Fitting a Minibinder to the Edge of a Beta Sheet

A leucine on a beta strand of the target met the binder in two ways: its backbone paired with a binder strand, and its side chain lay against a binder helix. The target was a pyrrolo-quinoline quinone repeat domain-containing protein from Streptomyces, and the binder had 65 residues. All structures here were computed, and every binding outcome was inferred from them without measurement.

Target sequence: MDAASGGRRWQRSYGRDTWPTPAVGDGTVYLGSNGWYLWAVDAATGKERWKQETGAAHQSSPTVAEDTVYIGSEDMSLRAVNAATGEERCRLHTRGKVNSPPVVADGSVYVSSQDNFLHAVHT

Starting binder: FREERFRIRLTGSGNGFPKVEPTPKPNDKSALEPVLEVVKNFSANLSPEQAKEVEKQIRAFFEKQ

Folding the sequences together gives this model.
Amino acid sequence: MDAASGGRRWQRSYGRDTWPTPAVGDGTVYLGSNGWYLWAVDAATGKERWKQETGAAHQSSPTVAEDTVYIGSEDMSLRAVNAATGEERCRLHTRGKVNSPPVVADGSVYVSSQDNFLHAVHT
Amino acid sequence: FREERFRIRLTGSGNGFPKVEPTPKPNDKSALEPVLEVVKNFSANLSPEQAKEVEKQIRAFFEKQ
């Protein structure tokens, strides 16, 4: 199966691609791009629910937990955004690019950074 | 985000085996599985032997406190 069922409207590249695997939560597909955007689209129809200009490239899959989407960024931050609107809630700064998928559990988020640390922070 | 719970240094060296170096402590064993999940994603470029060694070091770190 293709990586994103509605992803034919967004690019899907062979190889290493600049396009990470989308995340799905509650019928919405979330995709970050290396073109400064984070998109949320309806999983069944592909219709855009929102698009936010983040100003930074995203090379890893987002992670959806409850009403928040977490995504790493090449501007060396982990960002948390509202899942319904894409509005940024908070940002963790690290000393390296955050290009790995976040893991969320029990009120905390866990991510590795190119600063050579795994970071665990309270949401 | 409000406060950092902990961080774990994951360093690689030229000998091909990454090292897990503790920082001031993750005392909470409930963090073991999420940490392993992150490391699994980090370890995707490692050989099976390297990935197994990193996992072993992380488990020992959490079990020894």

In the starting model, the binder's first strand ran along target Asn116, Leu118 and Ala120. Its first helix crossed target Val103, Tyr110, Ser112 and Leu118, while binder Phe1 rested on a patch that included target Tyr70, Leu78 and Leu92. Each step edited the best design so far, called the reference.

The first step changed isoleucine 8 to leucine, leucine 10 to phenylalanine and asparagine 41 to serine. The two strand residues had made backbone hydrogen bonds to target Leu118 and Asn116, respectively, and Asn41, on the helix, had touched target Pro101. Introducing the edits left predicted affinity about the same, and they were dropped. Those contacts persisted and Phe10 reached Leu118, without net benefit in this combination.

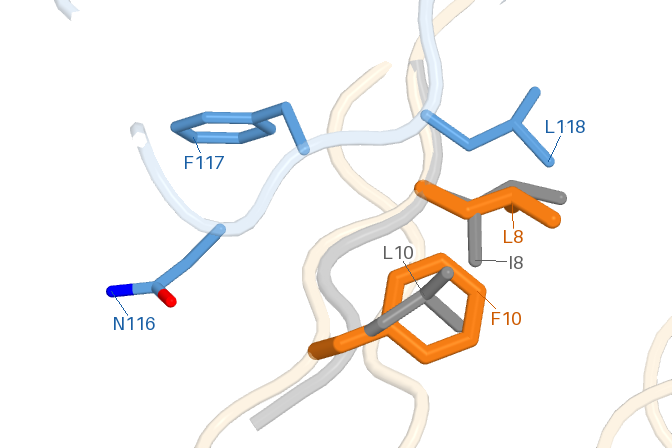
Isoleucine 8 to leucine and leucine 10 to phenylalanine beside target Asn116, Phe117 and Leu118, with old side chains gray, new ones orange and target residues blue. The close-ups each come from a single predicted structure, whose polar contacts are dashed; the discussion ignores those that don't recur across predictions.

The second step changed proline 34 and valine 38, both on the helix, to alanine. Pro34 had lain against target Ala105 and Tyr110, and Val38 among target Val103, Tyr110, Val111, Ser112 and Leu118. Predicted binding decreased, and the reference stood. The variant could not be placed reliably, but shortening these side chains probably removed useful nonpolar surface.

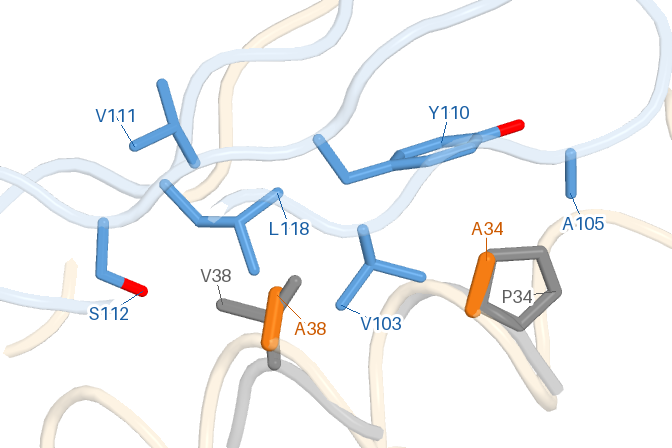
Proline 34 and valine 38 to alanine near target Val103, Ala105, Tyr110 and Leu118.

The third step combined glutamate 3 to histidine with isoleucine 8 to leucine. Glu3, in the opening loop, had touched target His122 and bonded to its backbone, while Ile8 had paired with target Leu118. The complex was expected to be about as stable as before, and neither edit was kept. The contacts were unchanged, as suits hydrogen bonds made by the main chain.

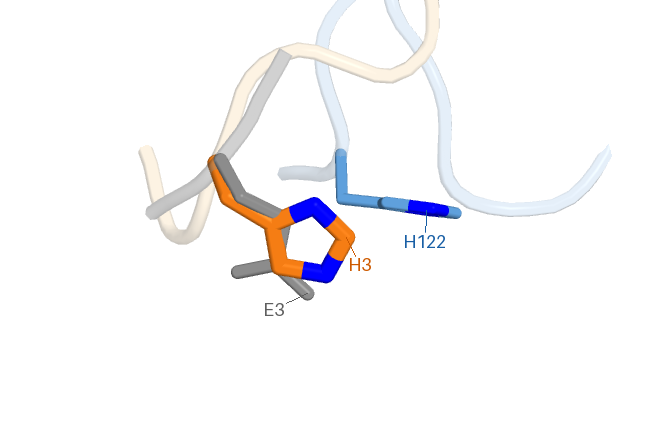
Glutamate 3 to histidine beside target His122.

The fourth step changed phenylalanine 42 to glutamine, at a helix position that had only grazed target Ser112. The edit was likely a wash and was set aside. Gln42 met Ser112 and hydrogen bonded to it, but the cost of taking an amide out of water may have cancelled the gain.

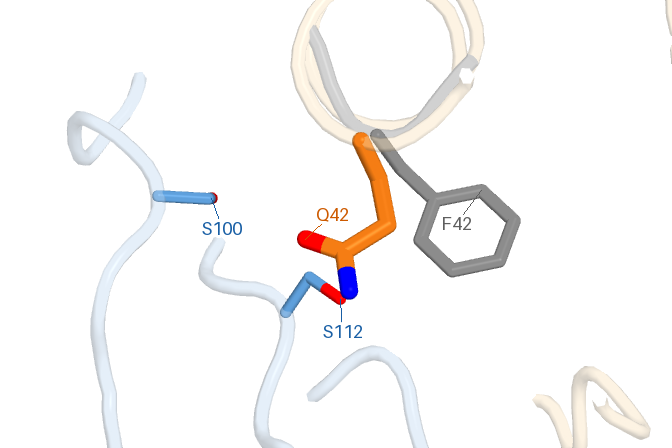
Phenylalanine 42 to glutamine near target Ser100 and Ser112.

The fifth step changed glutamate 4 to isoleucine and isoleucine 8 to phenylalanine. Glu4 had touched target Val121 from the loop, and Ile8 had met target Leu118 only through the backbone. For predicted binding the pair was beneficial, and the variant became the reference. Ile4 now leaned on target Leu92, and Phe8 packed against Leu118. Elsewhere, binder Arg7 bonded to target His119 and binder Asn41 and Phe42 settled against target Ser100 and Ser112, although binder Phe6 left target Tyr110. Both edits added hydrophobic contact, so either could have been responsible.

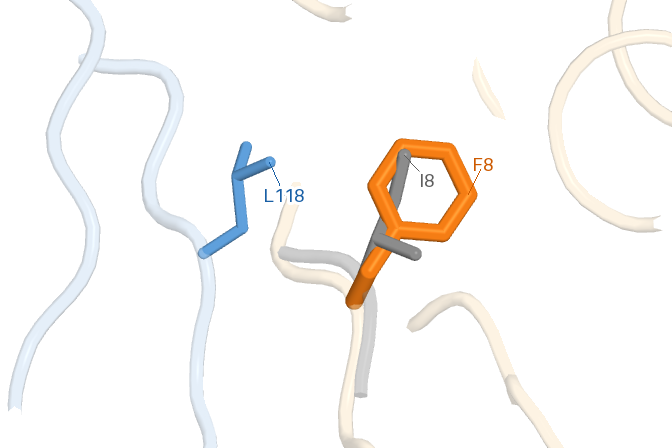
Isoleucine 8 to phenylalanine beside target Leu118.

The sixth step changed phenylalanine 8 to tryptophan, replacing the ring that lay on target Leu118. This variant was predicted to be a far weaker binder and was discarded. No dependable model of the complex emerged. The larger indole may have exceeded the room available beside the paired strands.

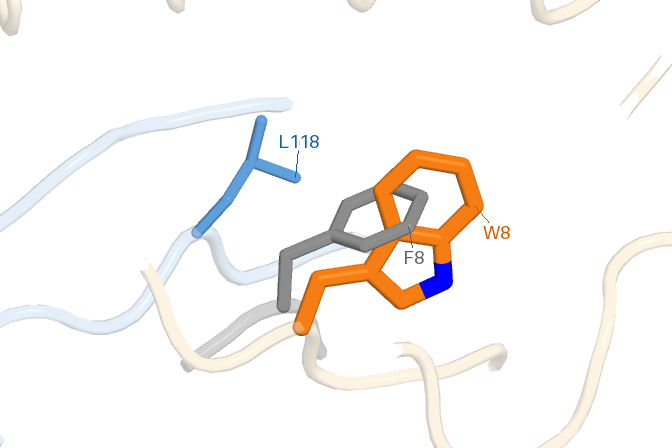
Phenylalanine 8 to tryptophan beside target Leu118.

The seventh step changed phenylalanine 8 to leucine, leucine 10 to phenylalanine and valine 39 to alanine. Phe8 had rested on target Leu118, Leu10 had paired with target Asn116, and Val39 had just brushed Leu118 from the helix. Introducing the three edits raised predicted affinity, and all were carried forward. Leu8 and Phe10 both pressed on Leu118, and binder Asn41 formed hydrogen bonds to target Ser100 and Ser112. The same strand residues had brought no gain in the first step, so any benefit from them apparently depended on the setting, which now included Ile4, Ala39 and Asn41.

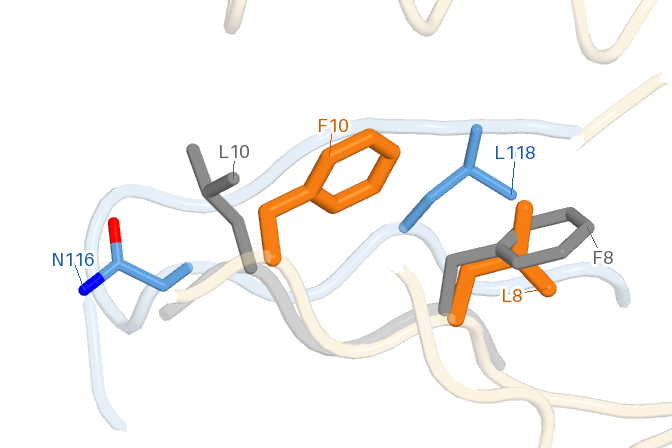
Phenylalanine 8 to leucine and leucine 10 to phenylalanine beside target Asn116 and Leu118.

The eighth step changed arginine 2 to glutamine, proline 34 to lysine and glutamate 37 to asparagine. Arg2 had bonded to the backbone of target His122, Pro34 had covered target Ala105 and Tyr110, and Glu37 had touched target Val103. Computed binding decreased sharply, and the edits were rejected. No trustworthy pose was available to explain the loss. Pro34 had also been replaced in the second step, which cast suspicion on that edit without isolating it.

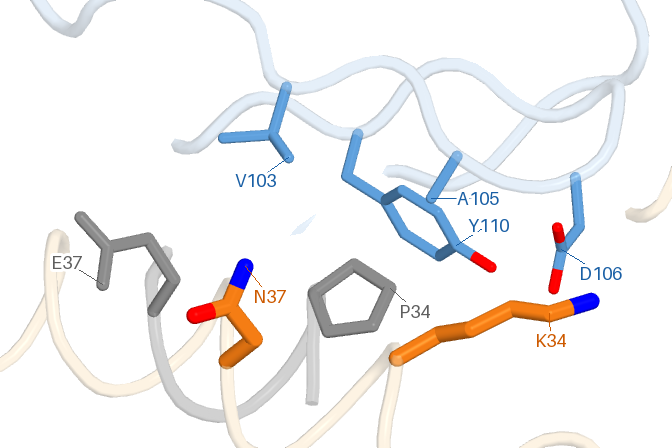
Proline 34 to lysine and glutamate 37 to asparagine near target Val103, Ala105, Asp106 and Tyr110.

The ninth step changed phenylalanine 10 to glutamine. Phe10 had paired with target Asn116 and lain against target Leu118. With this edit the complex was expected to be much less stable, so Phe10 stayed. The binder's position became uncertain, plausibly because a polar amide was a poor substitute for a ring covering leucine.

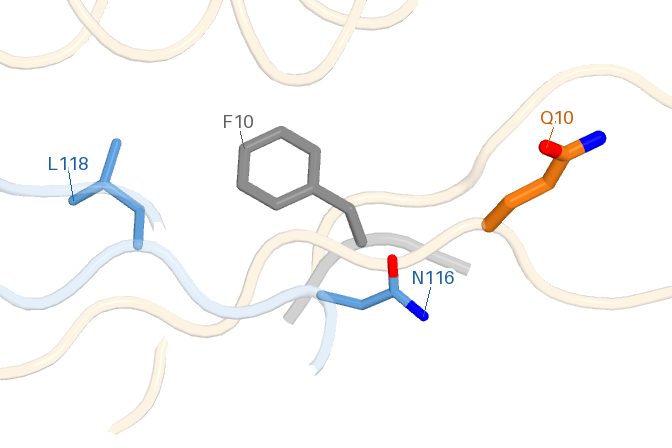
Phenylalanine 10 to glutamine, laid onto the reference pose beside target Asn116 and Leu118.

The tenth step changed leucine 8 to glutamate. Leu8 had both bonded to and packed against target Leu118. The edit was likely a large setback and was not retained. The model settled on no reliable arrangement, and the probable cause was a charge placed against a hydrophobic surface.

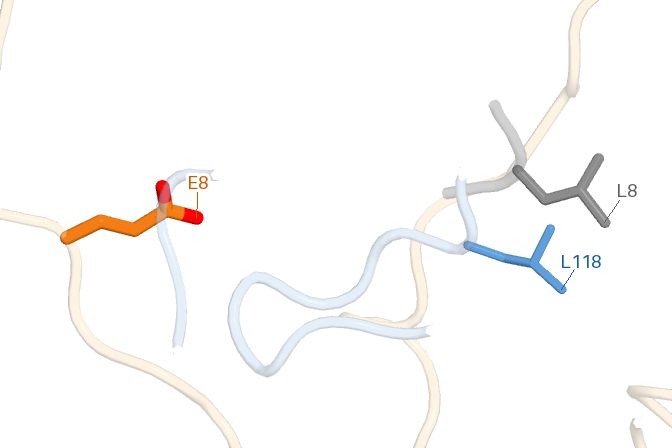
Leucine 8 to glutamate, laid onto the reference pose beside target Leu118.

The eleventh step changed arginine 2 to histidine and phenylalanine 10 to leucine. Arg2 had paired with target His122, and Phe10 had contacted target Asn116 and Leu118. For predicted binding the combination was strongly detrimental, and the reference remained. His2 kept the backbone bond and added packing against His122. However, neither Leu10 nor Leu8 now packed against Leu118, and binder Asn41 lost both hydrogen bonds to the target serines, suggesting trouble around position 10.

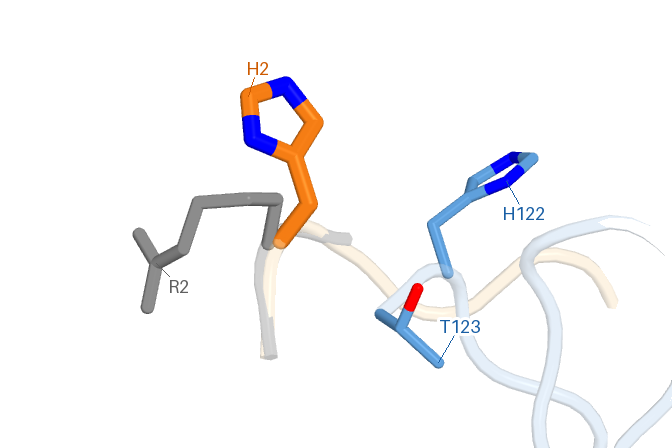
Arginine 2 to histidine beside target His122 and Thr123.

The twelfth step changed phenylalanine 10 to leucine alone, removing the ring from target Leu118. This variant too was modelled as a far weaker binder and dropped. Leu10 still touched Leu118, but Leu8 lost its packing there and Asn41 again lost its two hydrogen bonds. This edit alone thus sufficed for a large loss, perhaps because the ring helped hold its neighbours in place.

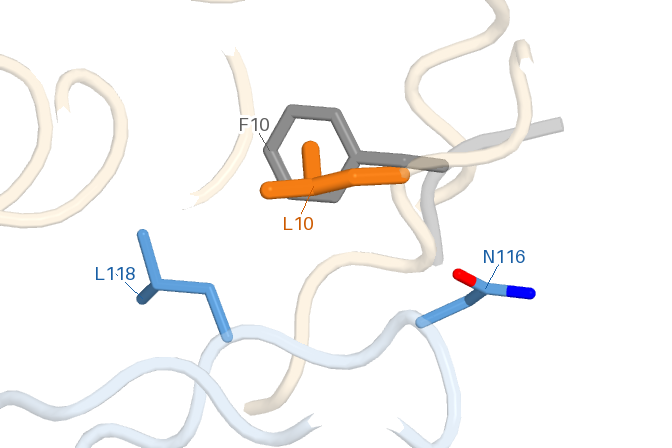
Phenylalanine 10 to leucine beside target Asn116 and Leu118.

The thirteenth step changed valine 38 to glutamate, where the helix sat among target Val103, Tyr110, Val111, Ser112 and Leu118. Introducing the edit greatly lowered predicted affinity, and valine was kept. Glu38 retained those neighbours and added hydrogen bonds to target Ser100 and Ser112, while binder Arg7 lost its bond to target His119. The new bonds probably could not repay the cost of burying a carboxylate.

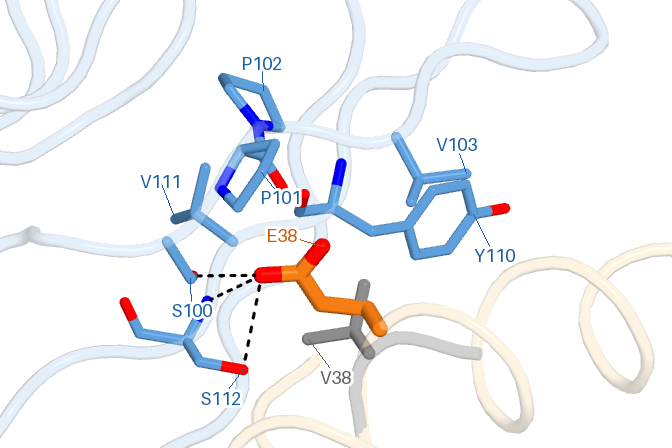
Valine 38 to glutamate near target Ser100, Val103, Tyr110 and Ser112.

The fourteenth step changed phenylalanine 6 to valine, leucine 8 to methionine and phenylalanine 42 to tyrosine. Phe6 had lain on target Ala120, Leu8 on target Leu118, and Phe42 by now on target Ser112, Asn116, Phe117 and Leu118. The predicted change in binding was a steep decrease, and none of the edits survived. Without a credible pose, the loss could not be assigned to any one of them.

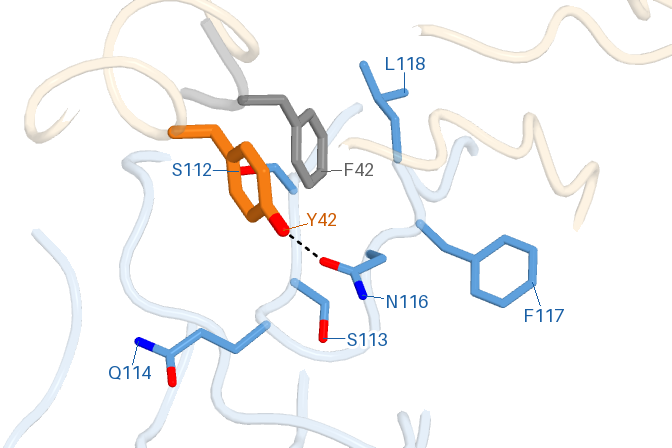
Phenylalanine 42 to tyrosine near target Ser112, Asn116, Phe117 and Leu118.

The fifteenth step changed arginine 9 to lysine, at a strand position resting on target Phe117. The complex was expected to be about equally stable, and arginine stayed. Lys9 made the same contact, presumably because either long side chain could lay its methylene groups on the ring.

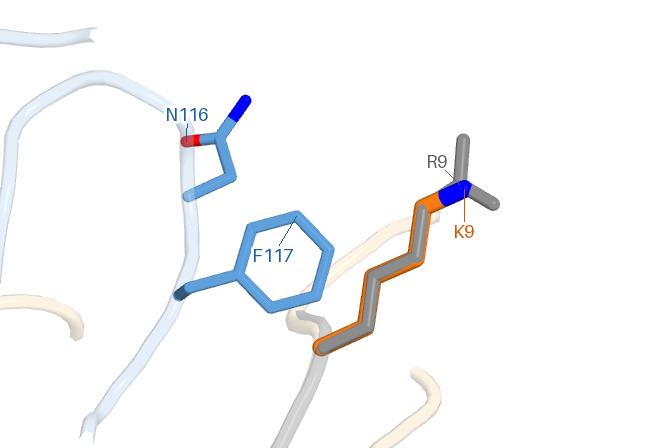
Arginine 9 to lysine beside target Asn116 and Phe117.

The sixteenth step changed arginine 2 to proline, where the loop had made a backbone hydrogen bond to target His122. The edit was likely an improvement and entered the reference. Pro2 gave up that bond but packed against target His122 and Thr123, and binder Ile4 gained contact with target Val121. Proline restricts the backbone and may have held the loop in a shape that fitted the target.

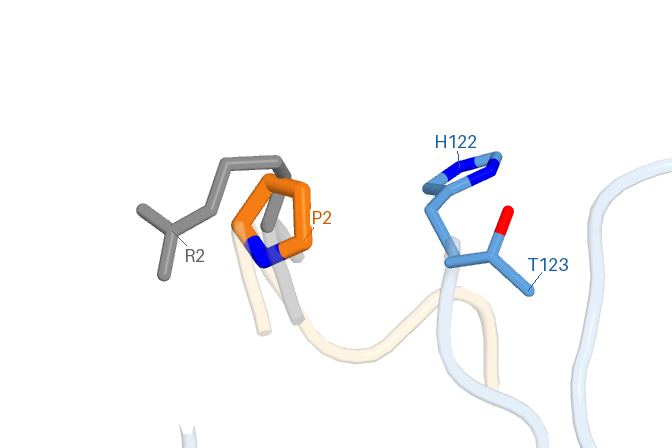
Arginine 2 to proline beside target His122 and Thr123.

The seventeenth step changed glutamate 3 to histidine and valine 54 to threonine. Glu3 had paired with target His122, while Val54, on the second helix, had no consistent target contact. For predicted binding the edits were neutral, and they were left out. His3 kept the backbone bond and Thr54 gained no steady contact, so neither side chain seemed to matter much.

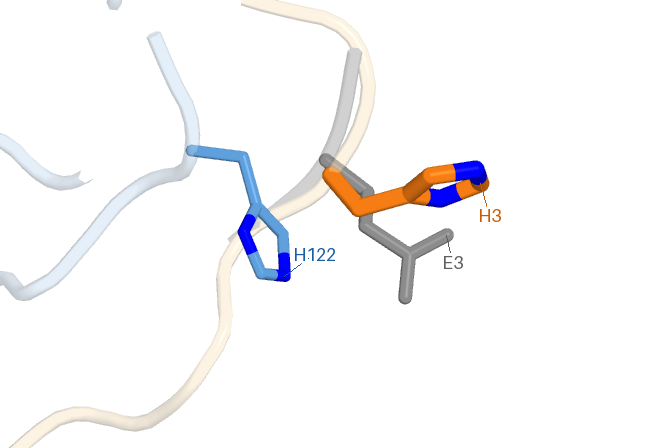
Glutamate 3 to histidine beside target His122.

The best design was therefore that of the sixteenth step, carrying Pro2, Ile4, Leu8, Phe10 and Ala39. It was predicted to bind far better than the start, and its interface was modelled with confidence.

Final binder: FPEIRFRLRFTGSGNGFPKVEPTPKPNDKSALEPVLEVAKNFSANLSPEQAKEVEKQIRAFFEKQ

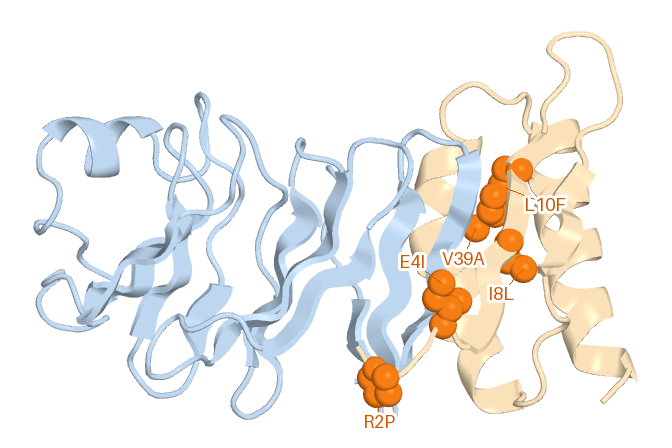
The final complex, with the target pale blue, the binder pale orange and side chains that differ from the start as orange spheres.

Overall, the predictions favored a binder strand paired with target Asn116, Leu118 and Ala120, with hydrophobic side chains gathered around Leu118. The best arrangement had leucine at binder position 8, phenylalanine at 10 and valine at 38, alongside Pro34 on target Tyr110, Phe42 on Leu118, and Asn41 bonded to target Ser100 and Ser112. In the loop they favored proline at 2, accompanied by Ile4, which was never tested alone, and Phe1, which was never edited. Position 3 tolerated histidine, and position 9 lysine. They disfavored glutamate at 8 or 38, tryptophan at 8, and leucine or glutamine in place of Phe10, and extra hydrogen bonds did not make up for a charge in the nonpolar centre of the site.